Client: A glutamate on a strand of my target, a cupredoxin domain-containing protein from Haloferacales, pairs with both an arginine and a lysine of my nanobody.

The target is: MVETTTVTMKNSQYSPRNITVDAGSTVTWTNEDSSEHTVTNASDDWKKDVEVGGDESTSHTFTQSGVYDVYCRYHGSADSLSGMSMKIAVGNTSINDPLGGSGGGGGSGGY

The starting nanobody is: QVQLQESGGGLVQSGGSLRLSCAASRNISIFSRMGWYRQAPGNQRELVASITNRGRAHYVDSVKGRFTISRDIAENTVYLQMNSLNPEDTAVYYCKGVINTPDVSEIYWGKGTQVTVSS

Computed backbone of the complex, before any changes:
Amino acid sequence: MVETTTVTMKNSQYSPRNITVDAGSTVTWTNEDSSEHTVTNASDDWKKDVEVGGDESTSHTFTQSGVYDVYCRYHGSADSLSGMSMKIAVGNTSINDPLGGSGGGGGSGGY
Amino acid sequence: QVQLQESGGGLVQSGGSLRLSCAASRNISIFSRMGWYRQAPGNQRELVASITNRGRAHYVDSVKGRFTISRDIAENTVYLQMNSLNPEDTAVYYCKGVINTPDVSEIYWGKGTQVTVSS
Repeated sequence: MVETTTVTMKNSQYSPRNITVDAGSTVTWTNEDSSEHTVTNASDDWKKDVEVGGDESTSHTFTQSGVYDVYCRYHGSADSLSGMSMKIAVGNTSINDPLGGSGGGGGSGGY
Repeated sequence: QVQLQESGGGLVQSGGSLRLSCAASRNISIFSRMGWYRQAPGNQRELVASITNRGRAHYVDSVKGRFTISRDIAENTVYLQMNSLNPEDTAVYYCKGVINTPDVSEIYWGKGTQVTVSS
């Protein structure tokens, strides 16, 4: 678990993969790859599906406590949180099953 | 709601040049980003070049120095100037436009234009 509001997308991975923030925090994803990635909800408790191009950023403010699952539609999978995926613990919650290792997927391009 | 139409594809000899055009049915300033993608048979569609609404361009390594993306806002058109072509550039080239809101991207694709580079 890393306490941060800043996430980097590079080498088809979110870094860090497991973060914690206080409720009311704004998390920002910045894409350092030239290819596109998405920031897409992998859990039903929030809504986001934004494509982020090279050197672009997107943000989300988390107001409710909980664990939020995120994946890239191009390099990860929501069903198993495999590949390019991450977890965000908001408030006084903890990630019971933190994602390990390198989660980056293969492939490139935006669709 | 938004239509993108590519043109300028064709057959060219290795070392040659082509200029692709992507005409939009709406003012292209509405797009947060536009880009060119390509797909050869049996391969996934891959990014070639993109340009943001502020004019910042990005290129994949295999085309840097040979391809230039640009746009003409008055003509609602995005261009891809392709120089020093080689047979590995053979593909269908697609125009893409992305409109971002804080929570959702709207993605628009053209129908594609064939580029064939003969040796």

How do they meet?

Consultant: That glutamate is target Glu51, numbering each chain sequentially rather than by an antibody scheme. It forms salt bridges with binder Arg33 in CDR1 and Lys96 in CDR3. CDR3 also pairs its backbone with target Asp49, while CDR2 lies against target Gly54 and Asp55. All structures here, and all effects on binding, are computed by a prediction model rather than measured. Each candidate is built on and compared with the best design so far, the template.

Client: What does I107Y in CDR3 do?

Consultant: It gives a better predicted binder and becomes the template. Binder Ile107 only grazes target Glu51, Arg73 and Tyr74, whereas tyrosine rests against Glu51 and hydrogen bonds to Arg73. A broad ring with a polar tip probably suits these charged neighbors better than a short hydrocarbon.

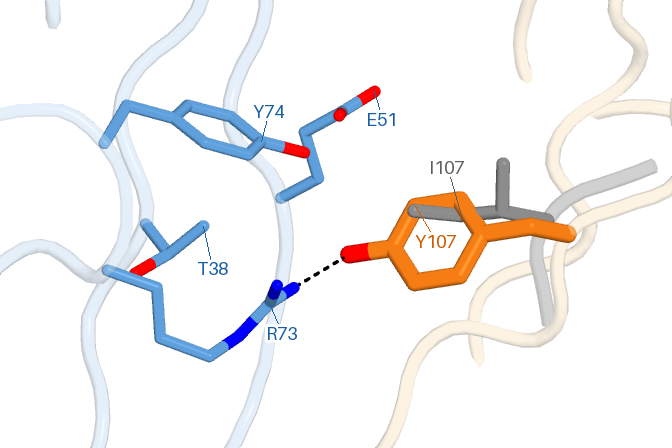
I107Y, with the old side chain gray, the new one orange, and target Thr38, Glu51, Arg73 and Tyr74 blue. Dashes in these pictures mark polar contacts in a single prediction; the text counts only contacts that most of the models share.

Client: And S32T in CDR1?

Consultant: The calculation favors it, so it is carried forward. Serine and threonine both make only marginal contact with target Glu56, but binder Asn100 gains a hydrogen bond to the backbone of target Glu51. The branched threonine may help settle the neighboring loops, which would make the benefit indirect.

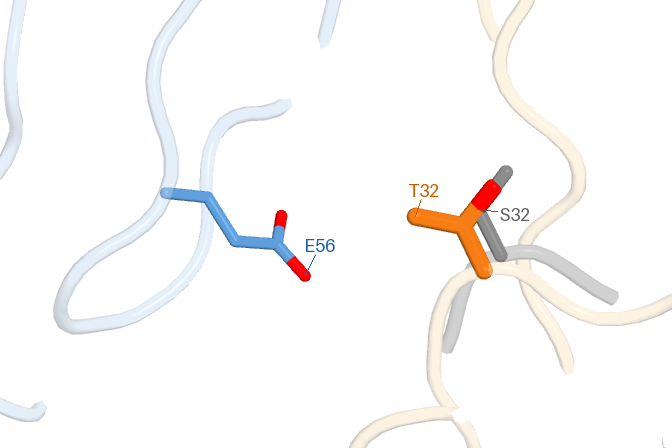
S32T beside target Glu56.

Client: What about T52N+R56S in CDR2?

Consultant: The modelled interface improves, and both substitutions join the template. Binder position 52 stays peripheral, with asparagine brushing target Gly54 as well as Glu56. Serine at 56 gives up the arginine's salt bridge to target Asp55. Meanwhile, binder Arg54 gains a hydrogen bond to the Asp55 backbone, and binder Arg33 settles against target Glu51. A better seated loop may outweigh the lost charge pair, but neither substitution can be credited alone.

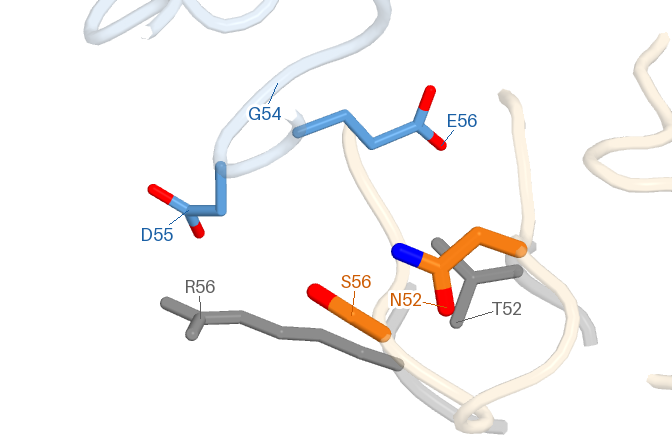
T52N+R56S with target Gly54, Asp55 and Glu56.

Client: How does S50Y, also in CDR2, fare?

Consultant: Predicted binding is about the same, so the template stays. Binder Ser50 hardly reaches target Glu36. Tyrosine lies against target Ser34, Glu36 and Gly53 and hydrogen bonds to the backbones of Ser34 and Gly54. However, the salt bridge to Glu36 passes from binder Arg33 to Lys96, and binder His58 loses its contacts with target Ser34 and Asp55. The ring seems to trade existing interactions for new ones.

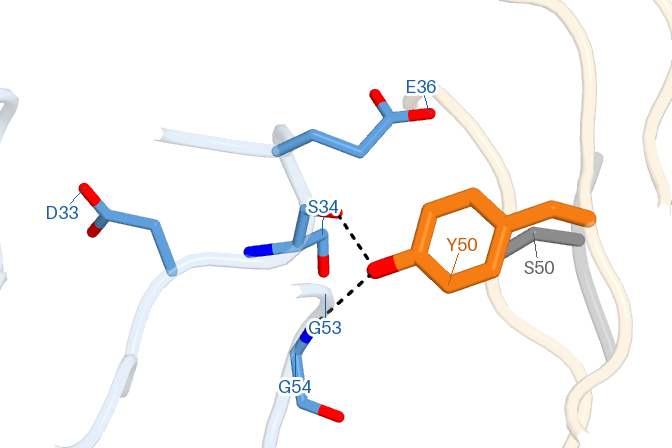
S50Y among target Asp33, Ser34, Glu36, Gly53 and Gly54.

Client: What happens with N52R+N100K, spanning CDR2 and CDR3?

Consultant: This candidate is strongly disfavored by the calculation. Binder Arg52 leans on target Glu56, while Lys100 forms a salt bridge with that glutamate, contacts target Val50 and bonds to the backbone of target Ser57. Lost are the hydrogen bonds from binder Asn100 and Arg54 to the backbones of target Glu51 and Asp55. Extra positive charge apparently cannot make up for that fit, though this pair alone does not show which substitution is responsible.

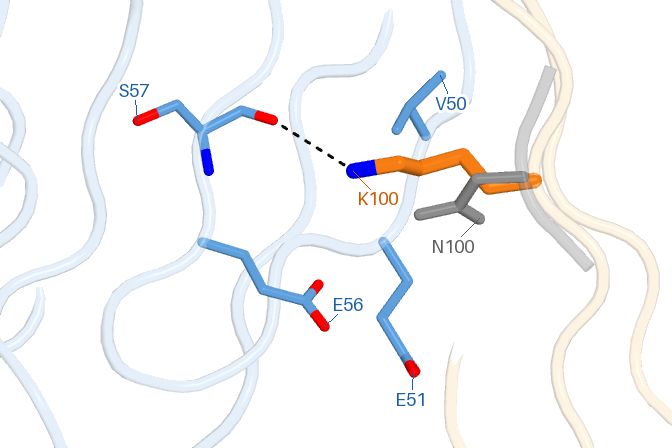
N100K from the paired substitution, with target Val50, Glu51, Glu56 and Ser57.

Client: And T101I+V104L in CDR3?

Consultant: The prediction is essentially unchanged, and neither is kept. Before and after, binder position 101 only skims target Val50, and 104 skims Asp49 and Val50. The larger hydrophobic groups seem to find nowhere to bury themselves. Binder Asp103 gains a salt bridge to target Lys48, without evident benefit.

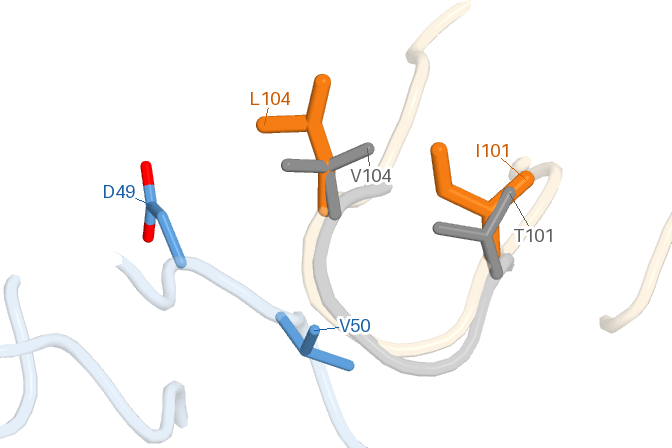
T101I+V104L near target Asp49 and Val50.

Client: What does H58Y in CDR2 give?

Consultant: A poorer predicted binder. Binder His58 sits against target Ser34 and Gly54 and hydrogen bonds to Asp55. Tyrosine keeps those interactions, presses on Asp55 and adds a bond to the Gly54 backbone, but binder Arg54 loses its bond to the Asp55 backbone. The longer ring may shift how CDR2 meets this turn of the target.

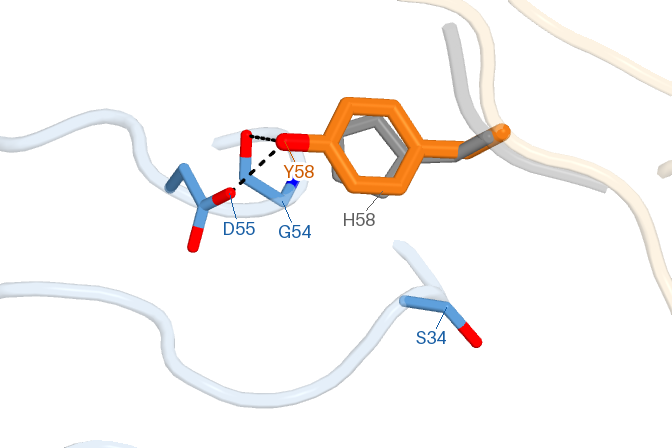
H58Y with target Ser34, Gly54 and Asp55.

Client: How about P102Q in CDR3?

Consultant: It comes out level with the template, which keeps proline. Either residue hydrogen bonds to target Lys48 through its own backbone, which probably explains why exchanging the side chain matters little.

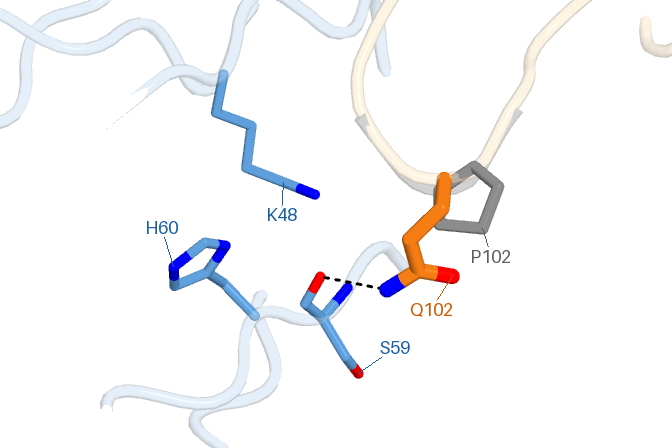
P102Q with target Lys48, Ser59 and His60.

Client: And S50T, back in CDR2?

Consultant: The calculation has no real preference, so serine remains. Threonine is another small hydroxyl-bearing residue and likewise only brushes target Glu36. Binder Leu47 in the framework loses its contact with that glutamate, at no apparent cost.

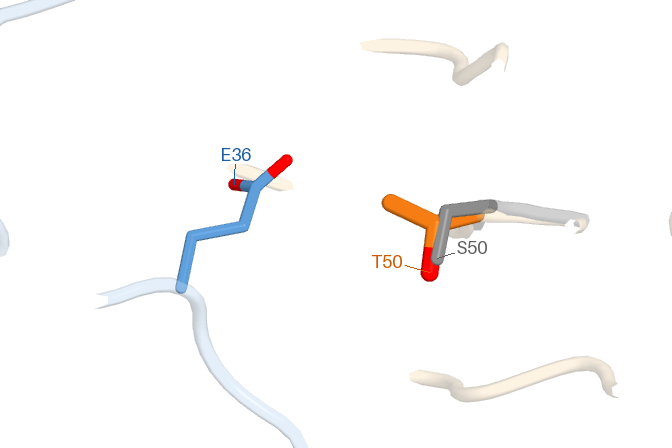
S50T beside target Glu36.

Client: What is the effect of S105A in CDR3?

Consultant: The modelled interface deteriorates sharply. Binder Ser105 pairs backbone to backbone with target Asp49, and its hydroxyl bonds to the backbone of target Glu51. Alanine preserves the pairing but lacks the hydroxyl. Binder Arg33 also loses its salt bridge to target Glu36, and Arg54 its bond to target Asp55, while new contacts from binder Asn52 and Asn100 do not compensate. The hydroxyl may therefore help position the whole nanobody along the strand.

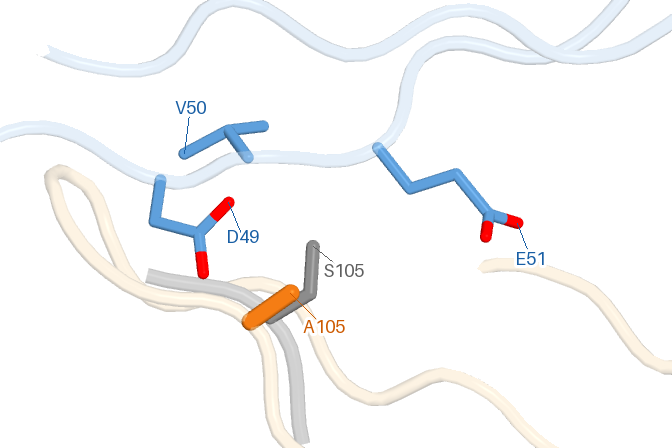
S105A along target Asp49, Val50 and Glu51.

Client: What about Y107P in the same loop?

Consultant: It is disfavored by the calculation. Proline makes no lasting contact with the target, so the tyrosine's contact with target Glu51 and hydrogen bond to target Arg73 both disappear. Together with the earlier isoleucine, this suggests that the position benefits from reach and a polar tip.

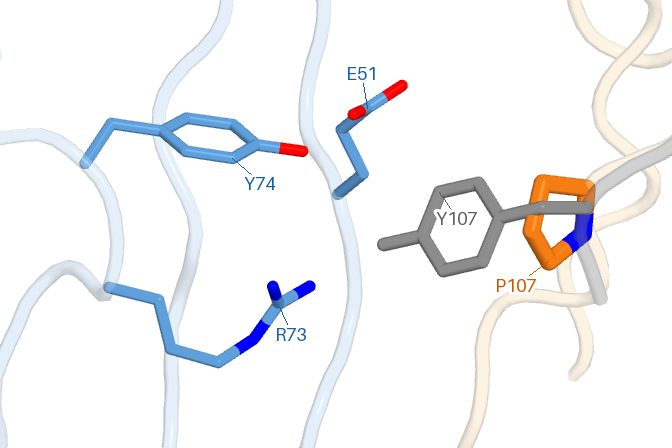
Y107P with target Glu51, Arg73 and Tyr74.

Client: And R33P in CDR1?

Consultant: That is a far poorer predicted binder, and the model cannot place it reliably on the target. In the template, binder Arg33 forms salt bridges with target Glu36, Glu51 and Glu56 and lies over Gly53. Proline has neither the charge nor the length to span that acidic cluster, and it may also distort the backbone.

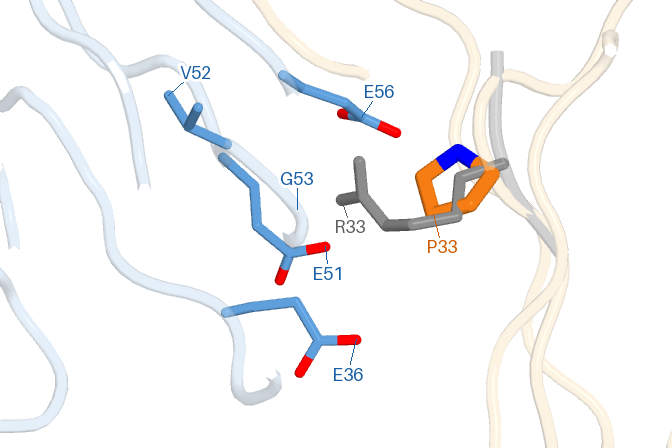
R33P laid onto the template's pose, with target Glu36, Glu51, Val52, Gly53 and Glu56.

Client: What does N100K do by itself?

Consultant: The calculation disfavors it heavily. Lysine again reaches target Val50 and the Ser57 backbone, while binder Asn100's bond to the target Glu51 backbone is lost, as is binder Arg54's to target Asp55. This substitution is thus enough for a large predicted loss without N52R. A short amide probably fits the strand in a way that the long lysine cannot.

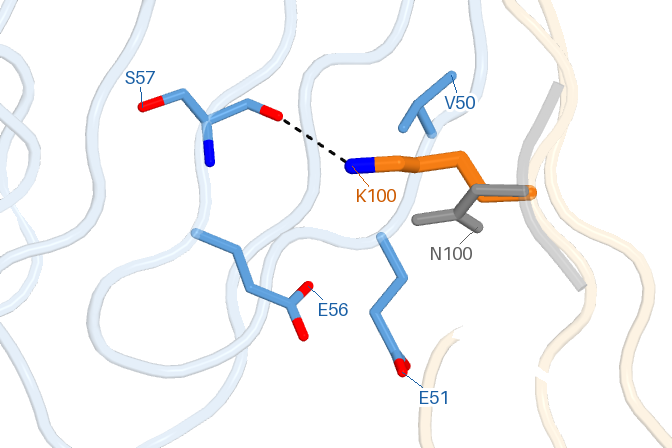
N100K alone, with target Val50, Glu51, Glu56 and Ser57.

Client: How does S105K in CDR3 compare?

Consultant: Predicted binding is much poorer. No dependable arrangement of the complex emerges, so lysine's contacts cannot be described. It removes the hydroxyl that bonds to the target Glu51 backbone, and it may be too long to fit where the chains pair, however acidic the surroundings.

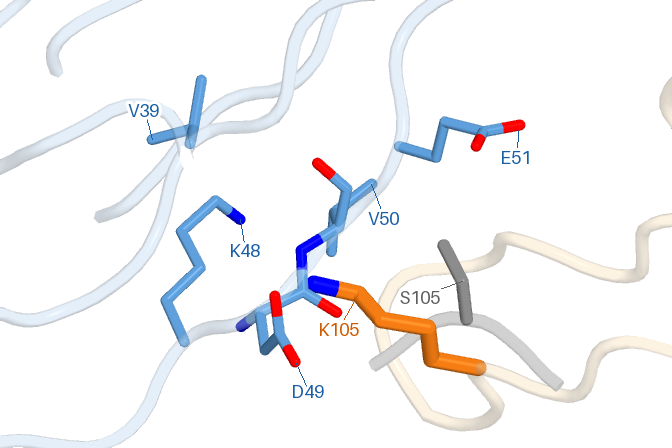
S105K laid onto the template's pose, with target Val39, Lys48, Asp49, Val50 and Glu51.

Client: And S105F?

Consultant: It too is strongly disfavored by the calculation, and its placement is uncertain. Phenylalanine cannot supply serine's side-chain hydrogen bond, and its ring may crowd the pairing with target Asp49. Since small alanine also fares badly, bulk cannot be the whole explanation. The missing hydroxyl is what these variants share.

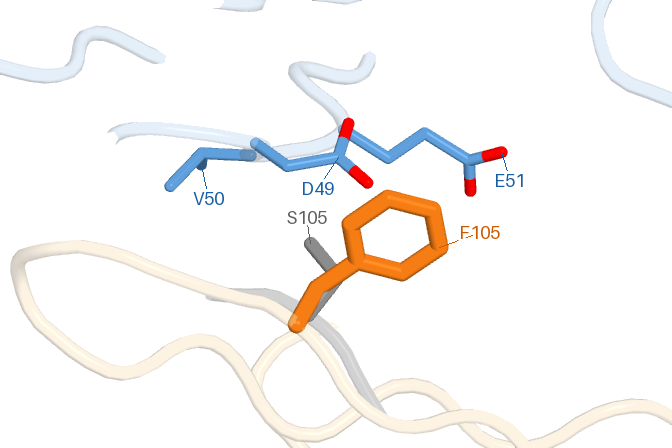
S105F with target Asp49, Val50 and Glu51.

Client: What comes of Y59W in CDR2?

Consultant: The modelled interface holds steady, and the template is retained. Both aromatic residues sit at the fringe, scarcely meeting target Ser34. Binder Asn52 picks up a hydrogen bond to target Glu56, with no clear effect on the outcome.

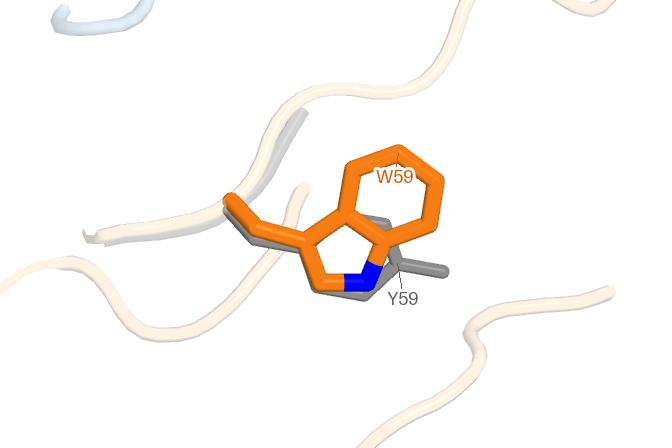
Y59W, with no target residue close enough to be drawn.

Client: And Y59R?

Consultant: It is neither favored nor disfavored by the calculation, so tyrosine stays. Arginine has the same faint contact with target Ser34, while binder Ser56 gains a hydrogen bond to target Asp55. The position seems too peripheral for either a ring or a charge to matter.

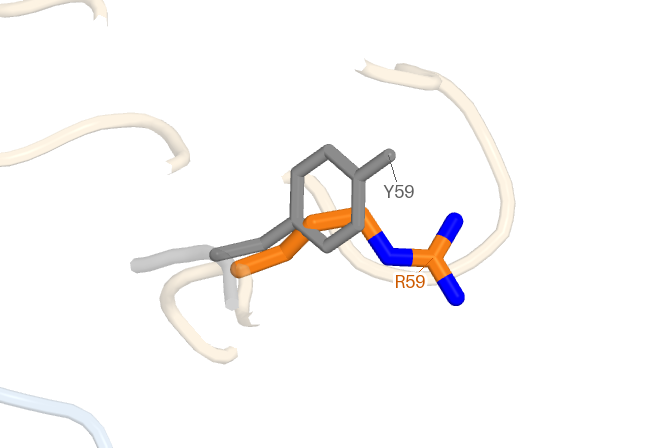
Y59R, with no target residue near enough to show.

Client: Which design comes out best overall?

Consultant: The one carrying S32T+T52N+R56S+I107Y. It is a far better predicted binder than the starting nanobody, and its interface is modelled with confidence.

Its sequence is: QVQLQESGGGLVQSGGSLRLSCAASRNISIFTRMGWYRQAPGNQRELVASINNRGSAHYVDSVKGRFTISRDIAENTVYLQMNSLNPEDTAVYYCKGVINTPDVSEYYWGKGTQVTVSS

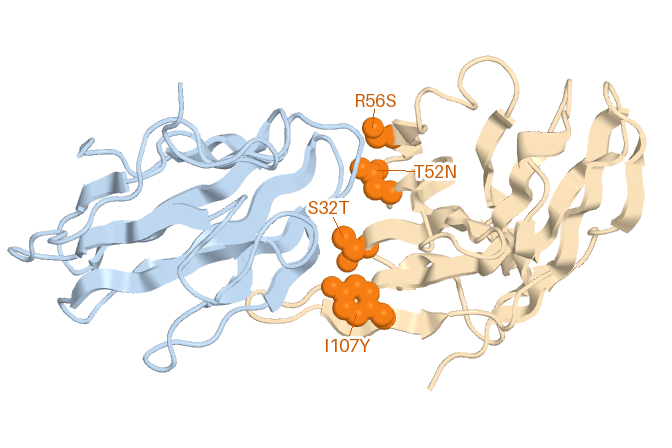
The whole final complex, with the target pale blue, the binder pale orange and side chains that differ from the start as orange spheres.

Client: So what does this target want from a binder?

Consultant: The predictions favor a binder that engages both the side chain and the backbone of target Glu51. For the side chain, that means binder Arg33 spanning the acidic cluster, Lys96 as another charge partner, and Tyr107 lying alongside and reaching target Arg73. For the backbone, it means short polar residues, binder Asn100 and Ser105, while the main chain at 102, 103 and 105 bonds to target Lys48 and Asp49.

Around that core, they favor binder Thr32, Asn52 together with Ser56, and histidine over tyrosine at 58, with Arg54 reaching the target Asp55 backbone. In the binder framework, Tyr37 and Leu47 meet target Glu36. Binder positions 50, 59, 101, 102 and 104 tolerate the substitutions tried but gain nothing from them.

The predictions argue against proline at binder 33 or 107, lysine at 100, and losing the serine at 105. Even on this acidic surface, they do not favor adding positive charge or bulk at the expense of the existing hydrogen bonds to the target's backbone.